# Fitting a minibinder to a cysteine methyltransferase

How can a small protein cover aromatic rings and small hydrophobic side chains when charged groups lie right beside them? That was the problem posed by this site on a cysteine methyltransferase from Chloroflexota. Any polar group hidden from water would need a new partner, and any nonpolar group would need room to fit.

All structures and outcomes here are computational predictions, and no effect on binding was measured in an experiment.

The target sequence: MNEQAASPELPLYERIYALVCQIPPGRVATYGQIANIVGGCSARLVGYAMAALRNMERPEVPWQRVINRSGKISIHDPIGKYHQRELLEQEGVYFDRNDQIDFKEFGWLGPP

The starting binder, 64 residues long: MTEEERKKLEAKEEYINWFEGPGGPESLYEDPERAQRIGDRLYDKYKELNPDDDLDDYFFDDDD

In silico complex, binder last:
Amino acid sequence: MNEQAASPELPLYERIYALVCQIPPGRVATYGQIANIVGGCSARLVGYAMAALRNMERPEVPWQRVINRSGKISIHDPIGKYHQRELLEQEGVYFDRNDQIDFKEFGWLGPP
Amino acid sequence: MTEEERKKLEAKEEYINWFEGPGGPESLYEDPERAQRIGDRLYDKYKELNPDDDLDDYFFDDDD
Repeated sequence: MNEQAASPELPLYERIYALVCQIPPGRVATYGQIANIVGGCSARLVGYAMAALRNMERPEVPWQRVINRSGKISIHDPIGKYHQRELLEQEGVYFDRNDQIDFKEFGWLGPP
Repeated sequence: MTEEERKKLEAKEEYINWFEGPGGPESLYEDPERAQRIGDRLYDKYKELNPDDDLDDYFFDDDD
């Protein structure tokens, strides 16, 4: 029956969050990596989806594990920037003297 | 501060405040295409007025 062949597609924000939830502790992904896997959205929209979590009751989504392509935290607000760094350091992620994360060591290999 | 400098600062602040402030992207949760259009309009205005700013610190650029 046709009803068994497909499920309704999740809203875009939920597909982004579901994928981000698959990033293991101590690993990081870029906004572009997430956007490419989800499809139909830009890295910038992924960034907006991460920012939206600040006012949603979704503590299970590990937003801290998504960083920019330079290996840096994109948050402009200093309190939020420090918070993301602290969470990543608690997971064992190392920031070098330029405040950058080495993708060779910490990059998520997800479903490429 | 010159009028040109004021316009540059206002465009930067409008973009950052939209995505980091209250009532921004989360209020458009059910309409991601509209969120994209608003965010991109503010980003394009900021980039147009601040072409020499280091945008990597404030943006979620696509991987190349």

In the starting model, the binder's first helix lay against target Tyr48 and His76. The following loop reached target Tyr13 and Asn55, the second helix passed over target Arg44, and an acidic tail ran toward target Arg69. At each step, a script edited the working design, meaning the best binder so far, and the variant was compared with it.

## Step 1: Glu26Asp and Phe60Arg

Glu26Asp with Phe60Arg ranked far lower. Binder Glu26 had rested on target Ala52 and Asn55, hydrogen-bonding to the latter, while binder Phe60 had nestled among target Tyr31, Arg44, Gly47 and Ser74. The variant could not be placed reliably. A shorter reach at 26 or a positive charge beside the target's arginine might have been responsible. Both edits were dropped.

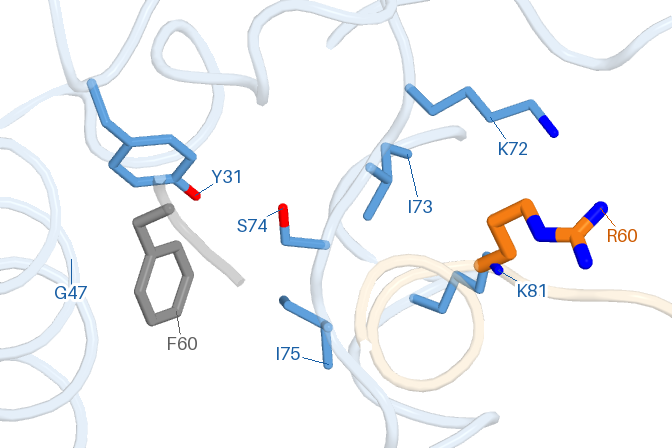
Phe60Arg near target Tyr31, Gly47 and Ser74, overlaid on the earlier pose, with the old side chain gray, the new one orange and target residues blue. Throughout, dashed lines are the polar contacts of just the one model drawn; the text goes by what most predictions agree on, which may be fewer bonds.

## Step 2: Tyr15Leu and Asp63Gln

The calculation disfavored Tyr15Leu combined with Asp63Gln. On the binder, Tyr15 had leaned on target Tyr48, and Asp63 had hydrogen-bonded to target Thr30 and the backbone of Gln33. Removing both a ring and a charge left the binding geometry uncertain, and their effects could not be separated. Neither edit was kept.

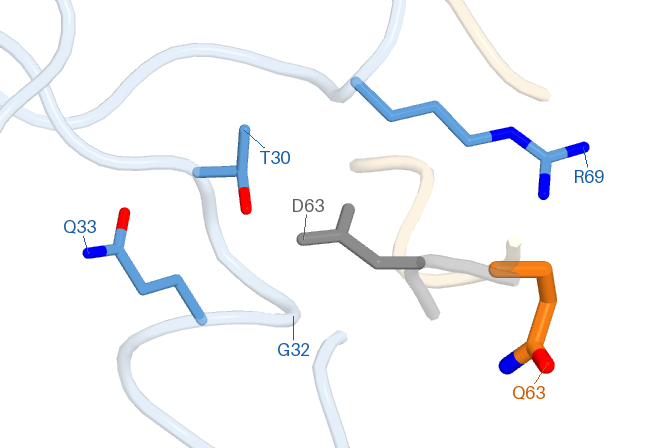
Asp63Gln, superimposed on the earlier pose, with target Thr30, Gly32 and Gln33.

## Step 3: Tyr15Asn

Tyr15Asn was predicted to diminish binding sharply, and was rejected. No dependable pose emerged, but this edit stood alone. A small polar amide was presumably a poor substitute for the broad ring that had covered target Tyr48.

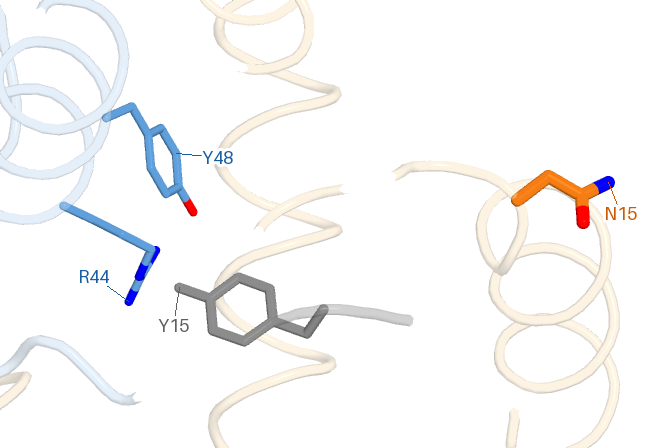
Tyr15Asn, set onto the earlier pose, beside target Arg44 and Tyr48.

## Step 4: Asp61Glu

Asp61Glu left the ranking essentially unchanged. Either acid in the binder's tail lay against target Arg69, so the extra methylene apparently offered nothing new. Asp61 stayed.

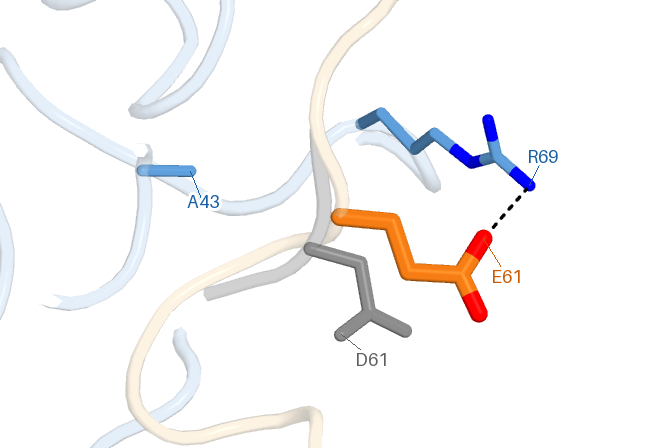
Asp61Glu with target Ala43 and Arg69.

## Step 5: Tyr58Leu

With Tyr58Leu, predicted binding was about the same. Leucine took over the tyrosine's contact with target His76, suggesting that nonpolar surface could serve here without a ring. Elsewhere, binder Pro25 gained a backbone hydrogen bond to target Tyr13, while binder Pro32 lost touch with that residue. The working design retained Tyr58.

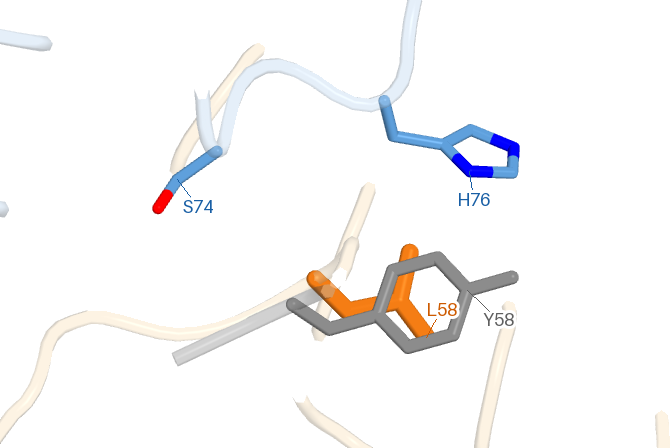
Tyr58Leu next to target Ser74 and His76.

## Step 6: Tyr58Gln and Asp63His

Together, Tyr58Gln and Asp63His were computed to be unfavorable. Binder Gln58 gave up the packing on target His76 for a hydrogen bond to the backbone of Ser74. Binder His63 merely grazed target Arg69, losing the aspartate's bonds to Thr30 and Gln33, and binder Asp62 let go of the backbone of target Ala43. One new hydrogen bond apparently could not repay these losses, and the pair was discarded.

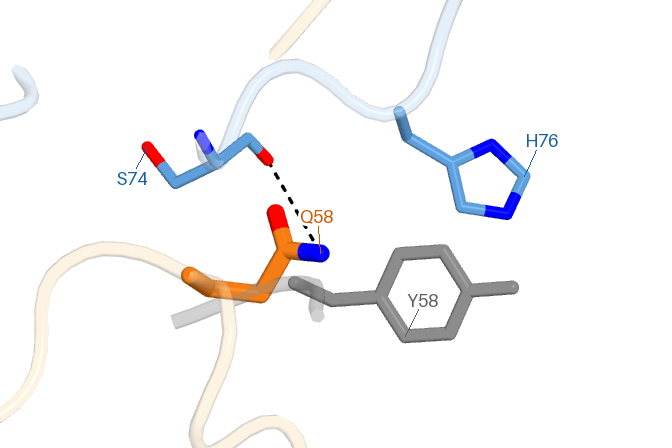
Tyr58Gln alongside target Ser74 and His76.

## Step 7: Tyr15Leu and Glu26Pro

The variant carrying Tyr15Leu and Glu26Pro was expected to be a weaker binder. Its placement was unreliable, as with the other replacements of binder Tyr15. Besides the loss of that ring beside target Tyr48, proline could not reproduce the glutamate's side-chain bond to target Asn55. Either could have mattered, and neither edit went forward.

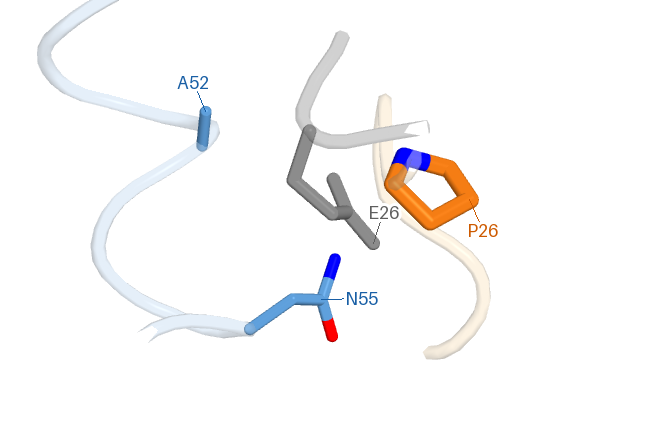
Glu26Pro with target Ala52 and Asn55.

## Step 8: Tyr43His and Phe60Tyr

Tyr43His plus Phe60Tyr ranked about level with the working design. Binder His43 stayed against target Arg44 and added a hydrogen bond to it. Binder Tyr60 also touched that arginine, but lacked the phenylalanine's contacts with target Tyr31, Gly47 and Ser74. With other contacts shifting too, gains and losses may have cancelled. The edits were not adopted.

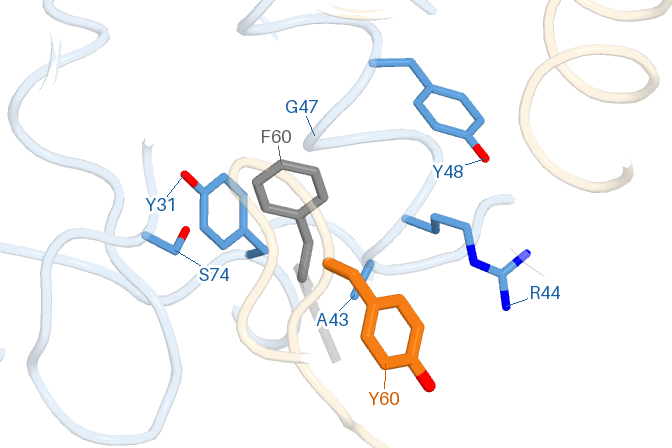
Phe60Tyr among target Tyr31, Arg44, Gly47 and Ser74.

## Step 9: Glu26Lys and Ala35Pro

Glu26Lys and Ala35Pro were jointly disfavored by the calculation. The first reversed the binder's charge beside target Asn55. The second put proline, which cannot donate a backbone hydrogen bond, into the second helix, where alanine had only brushed target Tyr13 and Tyr48. Without a trustworthy pose, both explanations remained conjecture, and the pair was set aside.

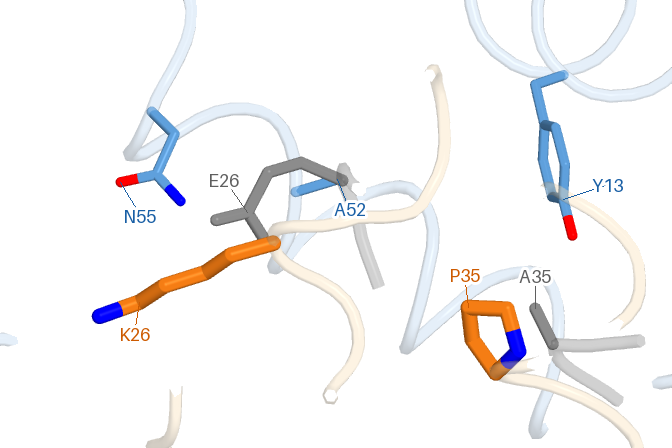
Glu26Lys and Ala35Pro with target Tyr13, Ala52 and Asn55.

## Step 10: Tyr43Lys

Tyr43Lys ranked much lower and was dropped. Binder Tyr43 had packed against target Arg44, whereas the lysine variant had no convincing placement. Putting a positive charge where an uncharged side chain had met the arginine plausibly introduced repulsion.

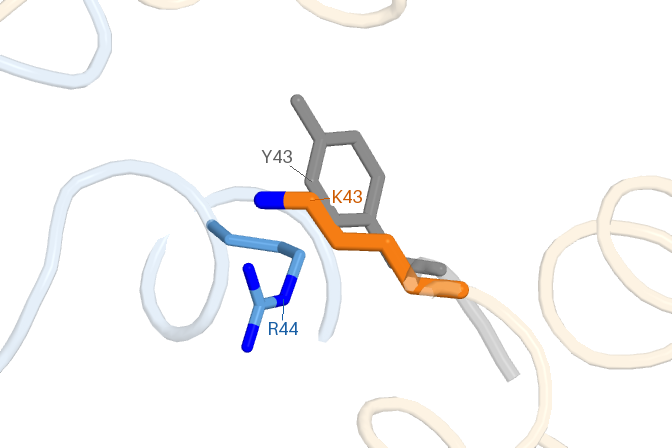
Tyr43Lys beside target Arg44.

## Step 11: Phe19Leu

Phe19Leu was predicted to boost binding substantially. Like the phenylalanine, binder Leu19 rested on target Tyr48, and the differences appeared in the neighboring loop. Binder Gly21 and Pro25 gained backbone hydrogen bonds to target Asn55 and Tyr13, respectively. Binder Glu26 lost its bond to Asn55 but reached target Met56. Perhaps leucine filled the space well enough while letting the loop settle more closely. This variant became the working design.

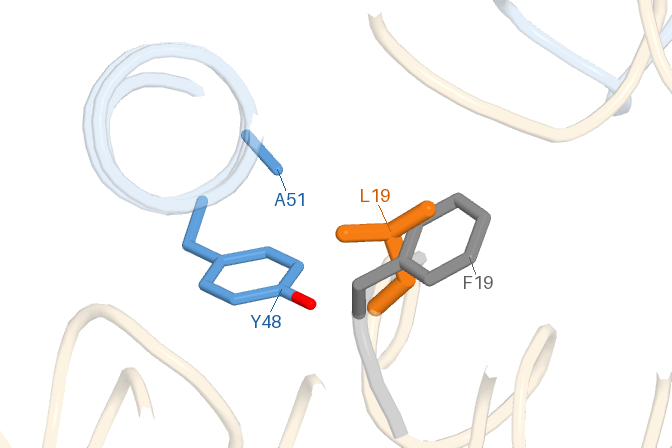
Phe19Leu with target Tyr48 and Ala51.

## Step 12: Tyr29Phe

Tyr29Phe was computed to be unfavorable. The hydroxyl of binder Tyr29 had been able to hydrogen-bond to target Glu14. Without it, the ring left target Pro11 and Glu14 and met Tyr17 and Ala52, while binder Pro25 lost its bond to target Tyr13. The hydroxyl therefore seemed to position the loop, and it was retained.

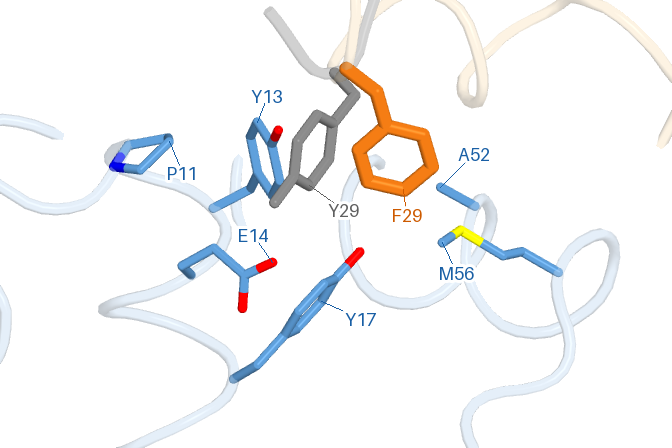
Tyr29Phe amid target Tyr13, Glu14, Tyr17 and Met56.

## Step 13: Ala35Met

Ala35Met ranked lower. Methionine packed against target Tyr13 and Tyr48, which alanine had scarcely reached. However, the backbone hydrogen bonds of binder Gly21 and Pro25 disappeared, along with the contact between binder Pro32 and target Leu45. The added bulk may have wedged the surfaces apart, so Ala35 stayed.

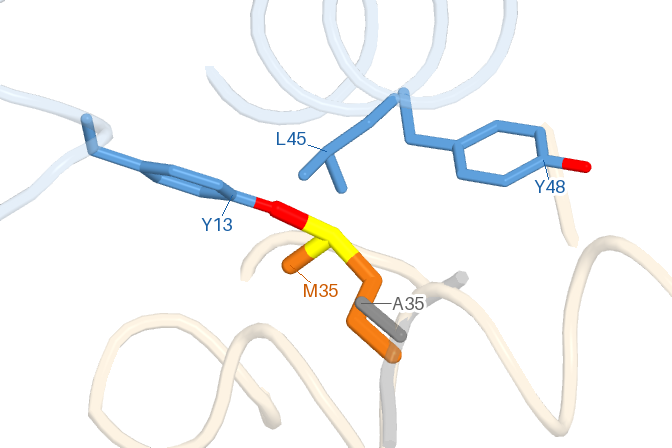
Ala35Met near target Tyr13, Leu45 and Tyr48.

## Step 14: Leu28Phe and Tyr43Ile

The calculation favored Leu28Phe with Tyr43Ile. Binder residue 28 only skimmed target Tyr13 before and after, and isoleucine preserved the packing on target Arg44. Binder Glu26 recovered its hydrogen bond to target Asn55, although binder Lys47 came near the like-charged Arg44. These contacts did not clearly explain the gain or assign it to either edit. Both joined Leu19 in the working design.

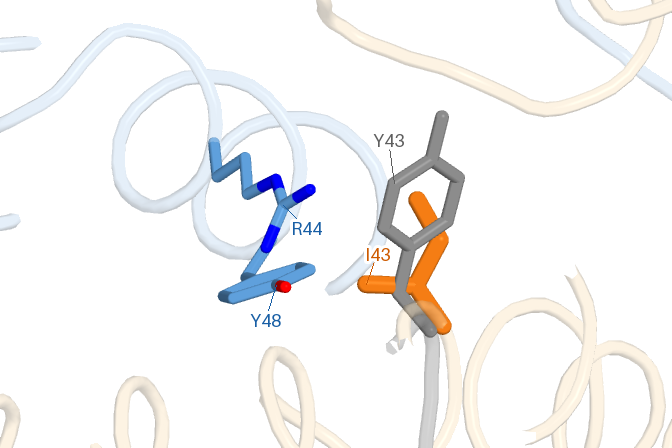
Tyr43Ile with target Arg44 and Tyr48.

## Step 15: Leu19Val

Leu19Val was expected to give a weaker binder. Binder Leu19 had spanned target Tyr48 and Ala51, but valine lost the former and hardly reached the latter. Despite some new loop contacts, the hydrogen bonds from binder Pro25 and Glu26 were lost. Valine was probably too short, and leucine was kept.

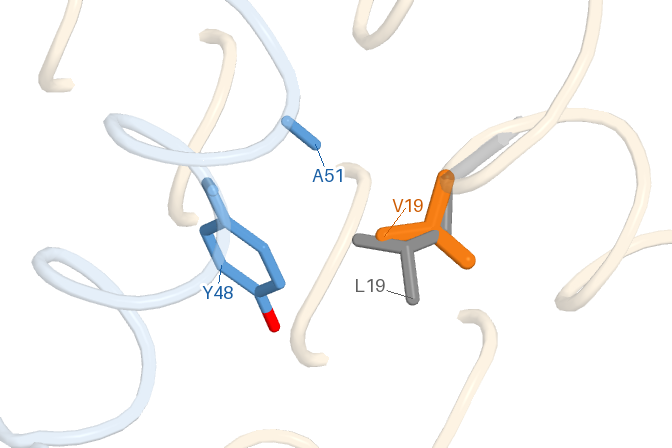
Leu19Val facing target Tyr48 and Ala51.

## Step 16: Phe28Leu and Phe60Gln

Phe28Leu with Phe60Gln was strongly disfavored by the calculation. Binder residue 28 remained marginal to target Tyr13. Binder Gln60 abandoned the ring's contacts with target Tyr31, Arg44, Gly47, Tyr48 and Ser74 to hydrogen-bond with Arg69, and binder Glu26 lost its bond to target Asn55. Vacating that pocket was a plausible cause, though the reversal at 28 could have contributed. Neither edit was carried forward.

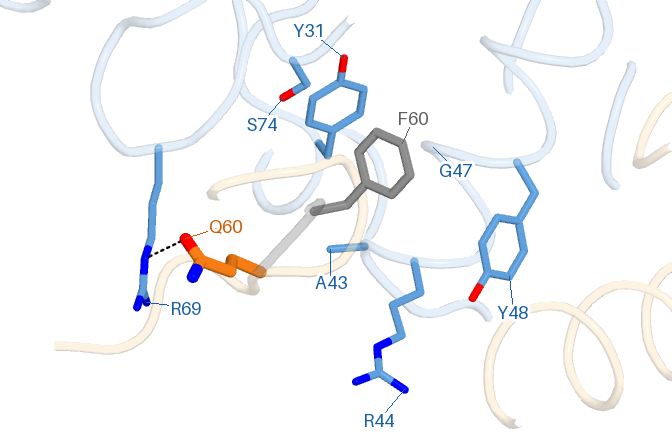
Phe60Gln with target Tyr31, Arg44, Tyr48, Arg69 and Ser74.

## What the predictions favored

The best design overall carried Phe19Leu, Leu28Phe and Tyr43Ile. It ranked far higher than the start, with a confidently modelled interface.

Its sequence: MTEEERKKLEAKEEYINWLEGPGGPESFYEDPERAQRIGDRLIDKYKELNPDDDLDDYFFDDDD

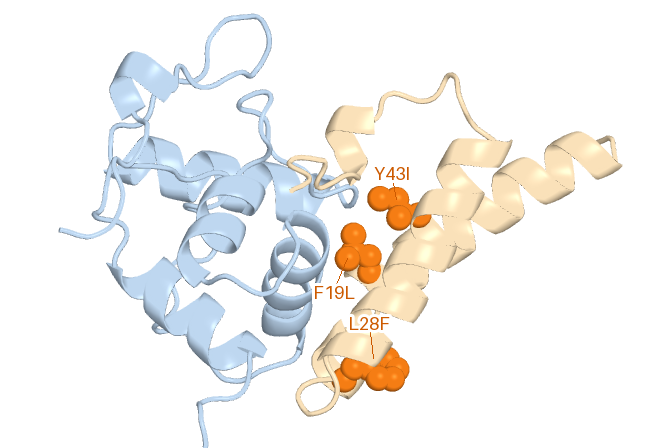
The final complex, with the target pale blue, the binder pale orange and side chains that differ from the start as orange spheres.

Around target Tyr48, the predictions favored hydrophobic cover of the proper size. Binder Trp18, Leu19 and Pro25 supplied it, with leucine preferred at 19 to both phenylalanine and valine. Tyrosine was favored at binder position 15, although it was not among the final contacts. In the binder's loop, Tyr29 suited target Glu14 with its hydroxyl, and Glu26 engaged target Asn55, though it was never edited alone.

Target Arg44 was met by salt bridges from binder Asp40 and Asp44, an uncharged side chain at 43, and Phe60, whose ring also reached target Tyr31 and Ser74. Target His76 was covered by binder Ile16, Glu20 and Tyr58, with leucine an acceptable alternative at 58.

The calculations argued against lysine at binder position 43, methionine at 35 and removal of the hydroxyl at 29. Less directly, since those edits came in pairs, they also cautioned against arginine or glutamine at 60, proline at 35 and loss of the acids at 26 and 63.